# Antibody variants against a Microcystis pentapeptide repeat protein

The target is a pentapeptide repeat family protein from Microcystis aeruginosa: MVIAIAPNSLVNAEIPAHLERLKKTNKCPKCDLRGADLTGAKLSGADLSDANLSNASLKGASLSGANLSGANLTNADLGGAKLVTANLSGANLSGIKKSQRGWEPFSSSVNFSSANLTNAKFVDADVSMCDFRGANLTNADFRGANLWRANLSGSDTTGADFRGANFDDTIMPDGSRK

The starting antibody Fv, numbered sequentially along each chain: VH: EVQLQQSGAELVKPGASVKLSCTASGFTFTYDALHWVKQRPEQGLEWIGRINPNSGNTKYDPKFQGKATITADTSSNTAYLQLSSLTSEDTAVYYCARGGMLRYWGQGTTLTVSS VL: DIVLTQSQKFMSTSVGDRVSVTCKASQNIDYFLAWYQQKPGQSPKALIYSALHRYSGVPDRFTGSGSGTDFTLTISNVQSEDLAEYFCQQFQSTLYTFGGGTKLEIK

Predicted structure:
């Protein structure tokens, strides 16, 4: 008898009832979704305010117009996620990843265009090639972030902290390339 | 608190040049552009152009190419709009504005071109 | 050039009413539209960014909606201090353009 190998990700920190609630109602404010597998999830307009999504997979998730204000997204994988017009005010996106696409060449970029990212934290985040067009980045923390080839055109970066960030080939708020 | 303080009203003769200023306080010039906007009562708001103060990179609406020159001095947090070969069509209120979404506006400078 | 059309140049309303100011773009601009309020004798004040989001300090009676080519600024429970001209502005292109404005009168 061959023993089955352990599954790839045991999401023992998440509360399964919370994941079910999110899937059924599109609403899970303040939920514990740590390490949840939300790959490809259809969460447009979802209420995820103050949810704990640390270490979750949100690869390819549709989150446009979602409320993620105050959410903990630390170390989450957001490769290919769409967050157009989302509310991410005060969210913690420190350490997010967007790679590991293997054979999918450009599918790892994250679309934050037109989002509210006021006071968001992107400390040491991989946001290379990400779309921040028209985003409100007021007081956002980008210390150590990788912004290589990111598009900041039309964004508001007032008060944002970029110490140690990589700006190589970045499209700046004025639309010019650095 | 972010503020944009503009220079005072100007009365100038046709054919002259004028240089208007816009000084930022409450932040240091960073990566966001500083824009100039013209307002005449019957013409509404017209975007003139912008400058990235750190690089000096400019972009102008074609209608103002050759008319307007935008410069910046990062040591004084001040941007300038120079208008040349003034005509009565240049009589307007001129605003500076900051940010990719034009969030912060100065108080405006009235320019009157009269013989 | 991206042309923004505000079809109503003047609107009249009463305190407590709900009014909608429209802005139509000549081509798809996604959500890259802002709304401004300009009271008589004052500079423009930013109200809404990226079509949908209020800036901090803007009363919640101001609501932005729409995308693509059709945009609306809605003022619910109009107050006497809302007497102003309202402009839309697009920033999809690096050549910014403004709508012609809508003057709101309060009876």
């Amino acid at each position: 008898m061959v023993i089955a190998i352990a599954p790839n990700s045991l999401v023992n920190a998440e509360i399964p009832a919370h994941l079910e609630r999110l899937k059924k109602t599109n609403k899970c404010p303040k939920c514990d979704l740590r390490g949840a597998d939300l790959t490809g999830a259809k969460l447009s307009g979802a209420d995820l305010s103050d949810a704990n999504l640390s270490n979750a997979s949100l690869k390819g998730a549709s989150l446009s117009g979602a409320n993620l204000s105050g959410a903990n997204l630390t170390n989450a994988d957001l490769g290919g996620a769409k967050l157009v017009t989302a509310n991410l005010s005060g969210a913690n996106l420190s350490g997010i990843k967007k790679s590991q696409r293997g054979w999918e060449p450009f599918s790892s970029s994250v679309n934050f265009s037109s989002a509210n990212l006021t006071n968001a934290k992107f400390v040491d985040a991989d946001v290379s090639m990400c779309d921040f067009r028209g985003a409100n980045l007021t007081n956002a923390d980008f210390r150590g972030a990788n912004l290589w080839r990111a598009n900041l055109s039309g964004s508001d970066t007032t008060g944002a902290d970029f110490r140690g960030a990589n700006f190589d080939d970045t499209i700046m708020p004025d639309g010019s390339r650095k | 608190e972010v503020q944009l303080q503009q220079s005072g009203a100007e009365l100038v003769k046709p054919g002259a040049s004028v240089k208007l200023s816009c000084t930022a306080s409450g932040f240091t010039f960073t990566y966001d552009a500083l824009h100039w906007v013209k307002q005449r009562p019957e013409q509404g708001l017209e975007w003139i152009g912008r400058i990235n103060p750190n690089s000096g990179n400019t972009k102008y609406d074609p209608k103002f190419q050759g008319k307007a020159t935008i410069t910046a001095d990062t040591s004084s947090n001040t941007a300038y709009l120079q208008l040349s070969s003034l005509t009565s069509e240049d009589t307007a209120v001129y605003y500076c504005a900051r940010g990719g979404m034009l969030r912060y506006w100065g108080q405006g400078t009235t320019l009157t071109v009269s013989s | 050039d991206i042309v923004l059309t505000q079809s109503q140049k003047f609107m009249s309303t009463s305190v407590g009413d709900r009014v909608s100011v429209t802005c139509k773009a000549s081509q798809n601009i996604d959500y890259f539209l802002a709304w401004y309020q300009q009271k008589p004798g004052q500079s423009p004040k930013a109200l809404i960014y990226s079509a949908l989001h209020r800036y901090s300090g803007v009363p919640d009676r101001f609501t932005g909606s729409g995308s693509g080519t059709d945009f609306t600024l809605t003022i619910s429970n109009v107050q006497s201090e809302d007497l102003a001209e309202y402009f839309c502005q697009q920033f999809q292109s690096t050549l910014y353009t403004f709508g012609g404005g809508t003057k709101l009168e309060i009876k």

All structures and binding effects here are computational predictions, with no experimental measurements behind them.

## 1. VH Y104F + VL Y31K

Suppose VH Y104F + VL Y31K were present. Would the antibody become a poorer binder?

Prediction: Yes, a much poorer one. In the starting design, VH Tyr104 rests against target Thr158, and VL Tyr31 covers target Val84 and Thr85. The variant has no reliable pose. Losing a hydroxyl or putting a charge beside valine could hurt, but the pairing hides which matters.

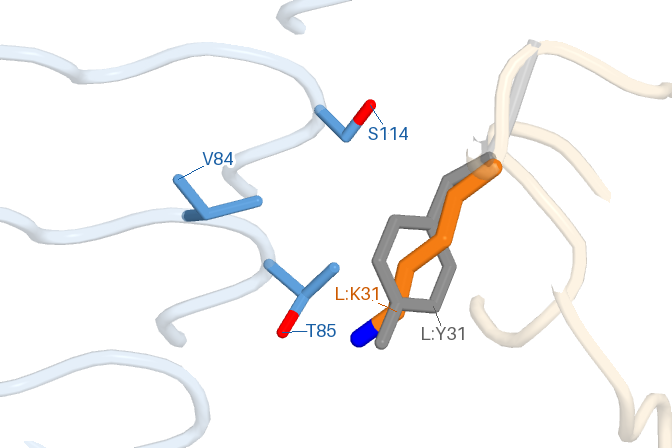
VL Y31K laid onto the earlier pose, with the old side chain gray, the new one orange and target Val84, Thr85 and Ser114 blue. Each close-up shows one of several predicted models, with close polar atoms joined by dashes; the description keeps to bonds found in a majority of the models.

## 2. VH G100S

How does VH G100S look for binding?

Prediction: Very poor; binding deteriorates sharply. VH Gly100, in CDR-H3, forms a backbone-to-backbone hydrogen bond with target Ser155. With serine, the complex cannot be placed confidently. Such a close approach may depend on glycine's small size or flexibility.

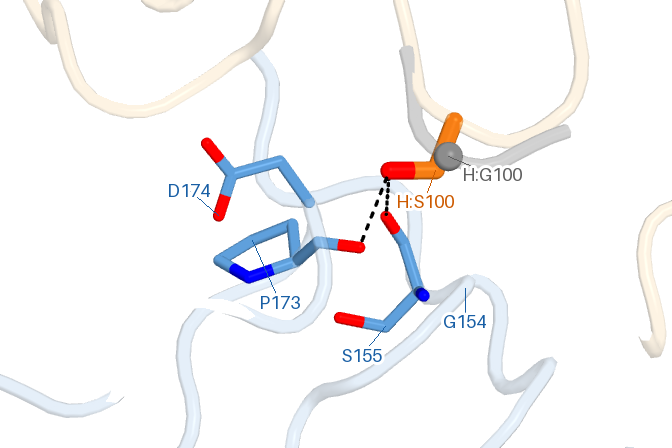
VH G100S near target Gly154, Ser155, Pro173 and Asp174.

## 3. VH N52D + R98Q

Does the VH N52D + R98Q variant enhance binding?

Prediction: No, it greatly reduces binding. VH Asn52 hydrogen-bonds to target Asp174, and VH Arg98 to target Thr158; the variant's pose is uncertain. Aspartate facing aspartate invites repulsion, while glutamine lacks arginine's reach and charge. Either could be responsible.

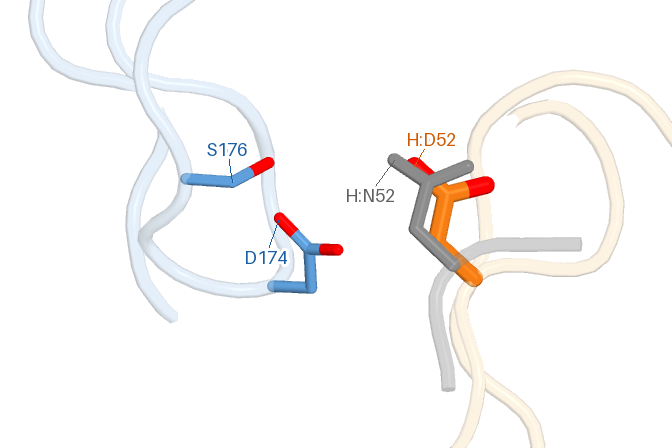
VH N52D beside target Asp174 and Ser176.

## 4. VH Y104Q

Could you tell me whether VH Y104Q improves affinity?

Prediction: No, affinity drops steeply. Glutamine replaces the CDR-H3 ring lying against target Thr158, and no dependable pose emerges. The phenylalanine variant also fares badly, though with a second substitution, so tyrosine may offer more than its ring alone.

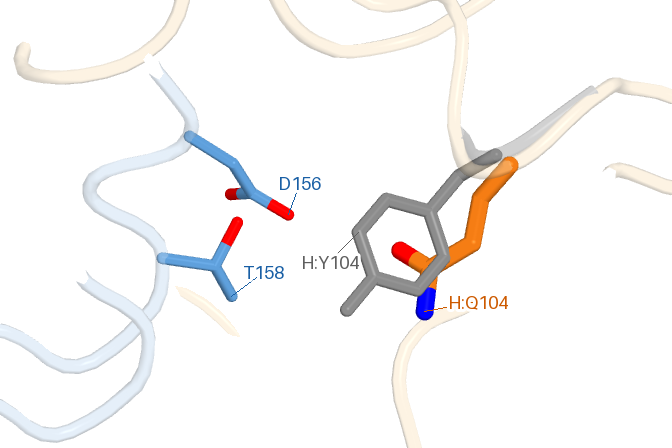
VH Y104Q laid onto the earlier pose, near target Asp156 and Thr158.

## 5. VL S50R + Q92M

With VL S50R + Q92M, would the antibody become a poorer binder?

Prediction: Yes, far poorer. VL Ser50, in CDR-L2, nestles against target Ser114 and hydrogen-bonds to the target's Gly134 backbone. VL Gln92 has no stable contact. The variant gives no trustworthy pose. Arginine may crowd serine's niche, but methionine's effect is not isolated.

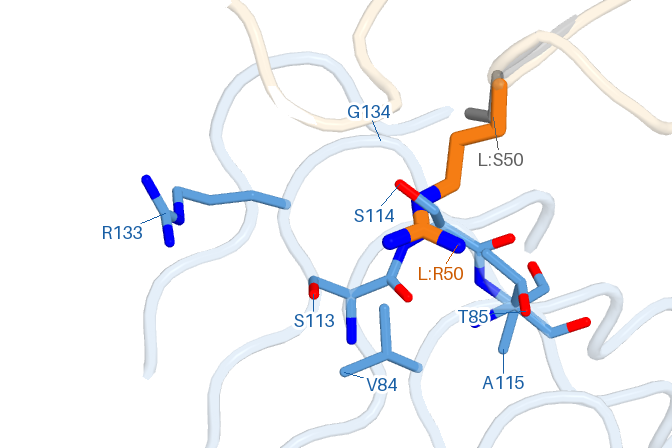
VL S50R laid onto the earlier pose, near target Thr85, Ser114, Arg133 and Gly134.

## 6. VH F29Y + R50Y

What is the binding outlook for VH F29Y + R50Y?

Prediction: Promising; binding improves. In CDR-H1, VH Phe29 has no consistent contact, whereas Tyr29 lies against target Asp161 and Arg163. In CDR-H2, VH Tyr50 does what Arg50 does, packing against target Asp174 and hydrogen-bonding to its backbone, so that contact needs no positive charge. The added surface may help, though neither substitution is tested alone. This variant becomes the incumbent.

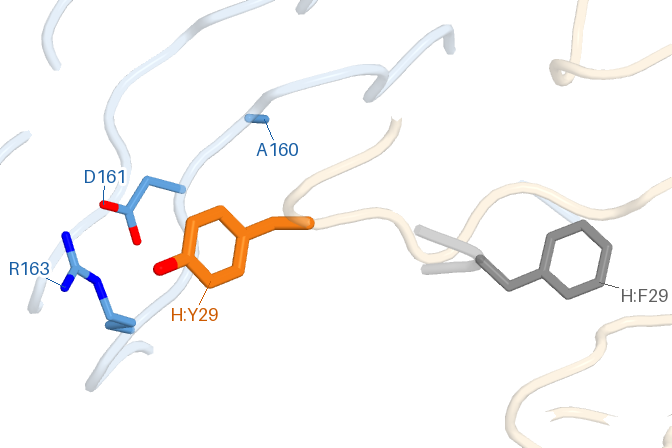
VH F29Y near target Ala160, Asp161 and Arg163, with the old binder laid onto the new pose.

## 7. VH G99R + VL T94S

Does VH G99R + VL T94S strengthen binding?

Prediction: No, it weakens binding severely. VH Gly99 has no lasting target contact, and VL Thr94 only grazes target Asp174. Those contacts do not explain why the variant lacks a credible pose. A bulky arginine might distort CDR-H3, but the pair cannot be separated.

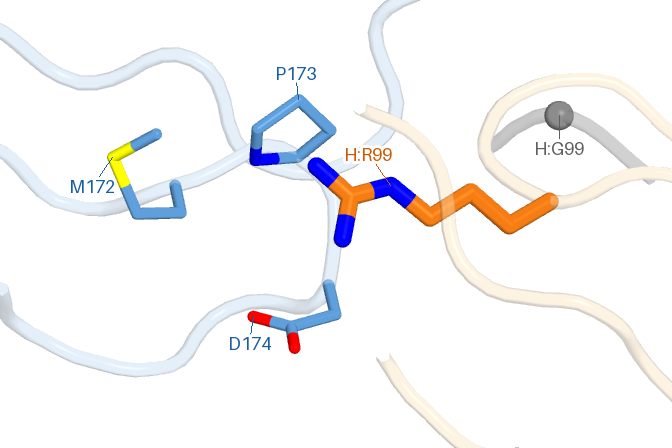
VH G99R laid onto the earlier pose, near target Met172, Pro173 and Asp174.

## 8. VH M101Y

Would you expect VH M101Y to improve affinity?

Prediction: No, affinity drops. VH Met101 sits against target Asn136 and Asp156, and tyrosine touches the same residues, so the contacts leave the decline unexplained. Methionine's slim, flexible side chain may simply fit better.

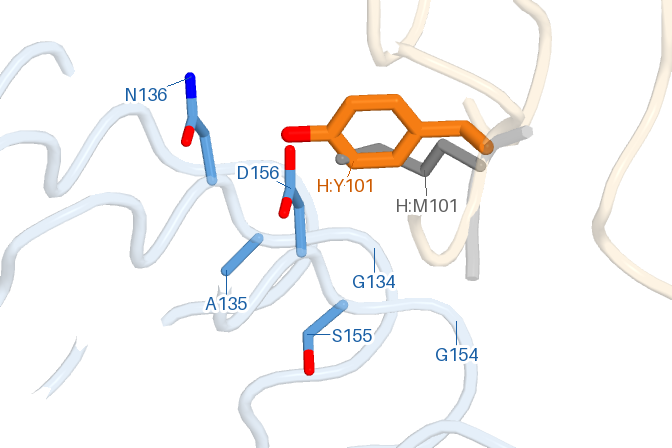
VH M101Y among target Gly134, Asn136, Ser155 and Asp156.

## 9. VH N54D

Suppose VH N54D were present. Would the antibody bind more poorly?

Prediction: No, it binds better. VH Asn54, in CDR-H2, makes no persistent contact, but Asp54 forms a salt bridge with target Lys178. Adding a complementary charge with almost no change in shape probably explains the gain. The substitution joins VH F29Y + R50Y in the incumbent.

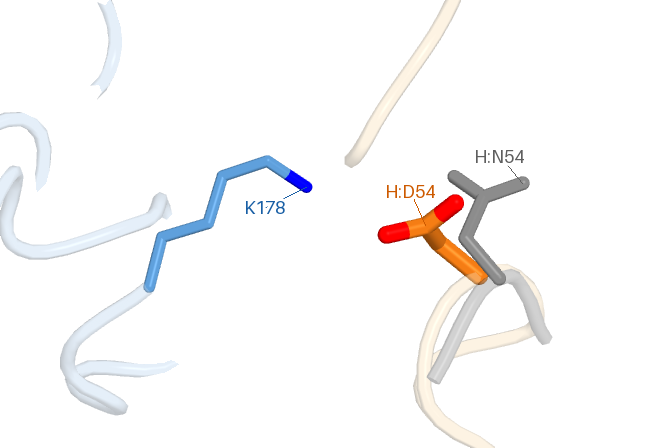
VH N54D beside target Lys178.

## 10. VL L52R

How does VL L52R look for binding?

Prediction: Poor; binding deteriorates. VL Leu52 leans on target Thr85. Arginine keeps that contact and adds a hydrogen bond to it, but the salt bridge between VH Asp54 and target Lys178 disappears. The local gain may not repay that distant loss.

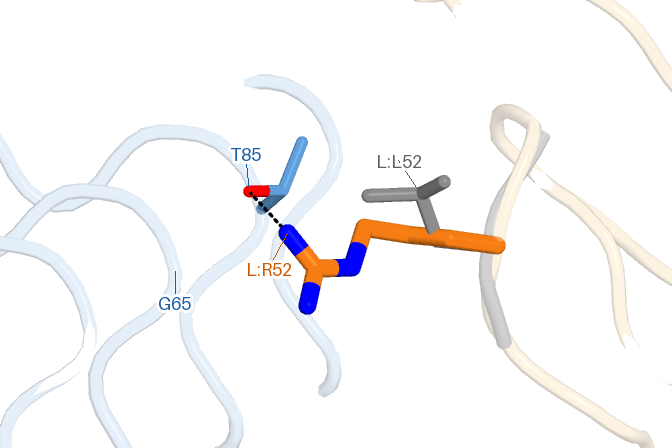
VL L52R near target Gly65 and Thr85.

## 11. VL F32S

Does the VL F32S variant enhance binding?

Prediction: No, it reduces binding. VL Phe32, in CDR-L1, covers target Arg133 and Gly134, while serine keeps no regular contact. A broad ring suits the flat surface exposed at a glycine, and serine is probably too short to reach it.

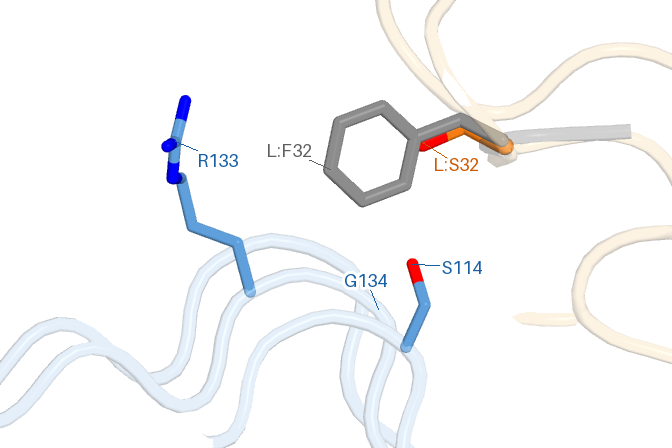
VL F32S near target Ser114, Arg133 and Gly134.

## 12. VH R98K + G100P

Can you say whether VH R98K + G100P improves affinity?

Prediction: No, affinity falls. In the incumbent, VH Arg98 no longer holds a stable contact, and VH Gly100 just brushes target Gly154 and Ser155. Lys98 skims target Thr158, while Pro100 presses against target Gly154, Ser155 and Asp156. However, VH Phe27 leaves target Thr158 and the VH Asp54 salt bridge is lost. Proline may shift the fit, though lysine could contribute.

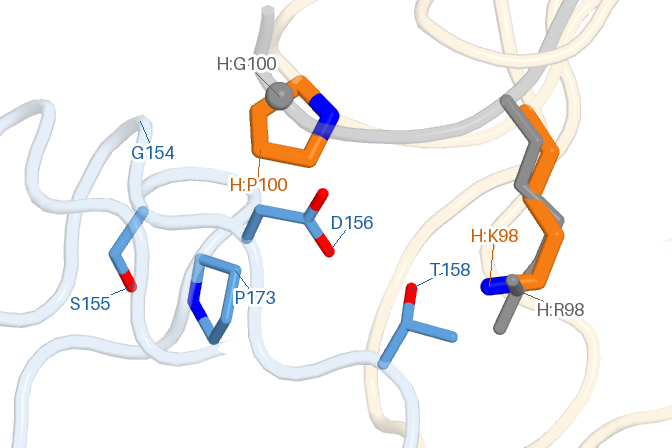
VH R98K + G100P near target Gly154, Ser155, Asp156 and Thr158.

## 13. VH Y31T

If VH Y31T were present, would the antibody be a poorer binder?

Prediction: Yes, a poorer one. VH Tyr31 lies against target Phe162, Phe167, Met172 and Pro173, and its backbone hydrogen-bonds to target Thr157. Threonine retains only a glancing contact with Thr157, and the VH Asp54 salt bridge also goes. This hydrophobic patch appears to need a large side chain.

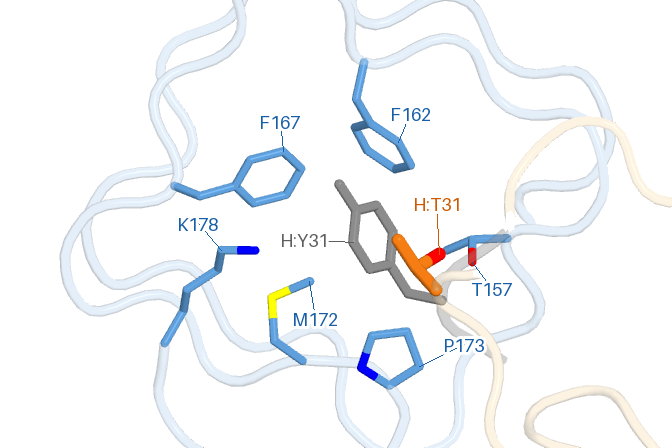
VH Y31T near target Thr157, Phe162, Phe167, Met172 and Pro173.

## 14. VH M101R

What is the binding outlook for VH M101R?

Prediction: Very poor; binding deteriorates markedly. VH Met101 fits against target Gly134, Asn136 and Asp156. Arginine keeps the Asn136 contact and forms a salt bridge with Asp156, but loses Gly134, and VH Phe27 parts from target Thr158. As with tyrosine here, a bulkier, more polar side chain seems to fit less well, even with a matching charge.

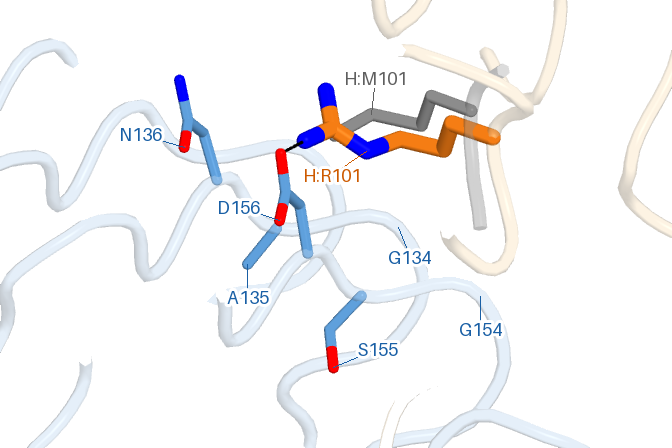
VH M101R among target Gly134, Asn136, Ser155 and Asp156.

## The final design

The best design carries VH F29Y + R50Y + N54D. It is predicted to bind far better than the start, with moderate confidence in the interface. In this model, VH Tyr29 rests on target Gly159 and Ala160, so its exact partners are uncertain.

Its sequence is: VH: EVQLQQSGAELVKPGASVKLSCTASGFTYTYDALHWVKQRPEQGLEWIGYINPDSGNTKYDPKFQGKATITADTSSNTAYLQLSSLTSEDTAVYYCARGGMLRYWGQGTTLTVSS VL: DIVLTQSQKFMSTSVGDRVSVTCKASQNIDYFLAWYQQKPGQSPKALIYSALHRYSGVPDRFTGSGSGTDFTLTISNVQSEDLAEYFCQQFQSTLYTFGGGTKLEIK

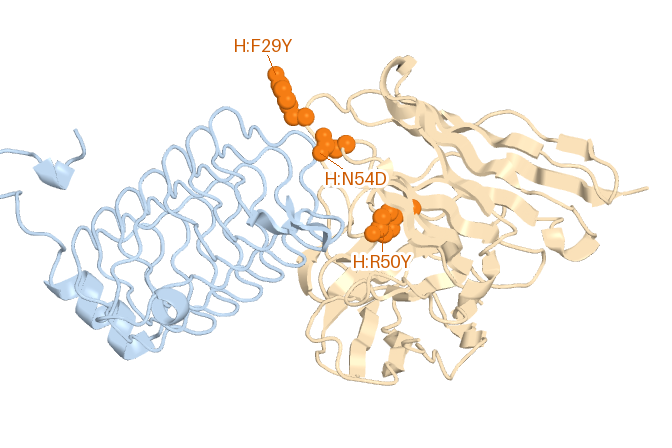
The final complex, with the target pale blue, the binder pale orange and side chains that differ from the start as orange spheres.

## What this target wants

The predictions favor aromatic cover: VH Tyr31 on the hydrophobic patch around target Phe162 and Phe167, VH Tyr104 on target Thr158, and VL Phe32 on target Arg133 and Gly134. They also favor tyrosines at VH 29 and 50, tested only together.

Polar contacts need matching partners. Target Lys178 suits the acidic VH Asp54, while target Asp174 takes hydrogen bonds from neutral VH Tyr50 and Asn52. VL Tyr49, Ser50 and His53 hydrogen-bond across target Thr85, Ser114, Asn116, Gly134 and Asn136, although none is tested alone.

The models prefer glycine at VH 100, flexible methionine at VH 101 and leucine at VL 52. Avoid shrinking the contacting rings, crowding CDR-H3, or adding arginine merely to gain a polar bond: a new local contact can come with losses elsewhere and weaker predicted binding.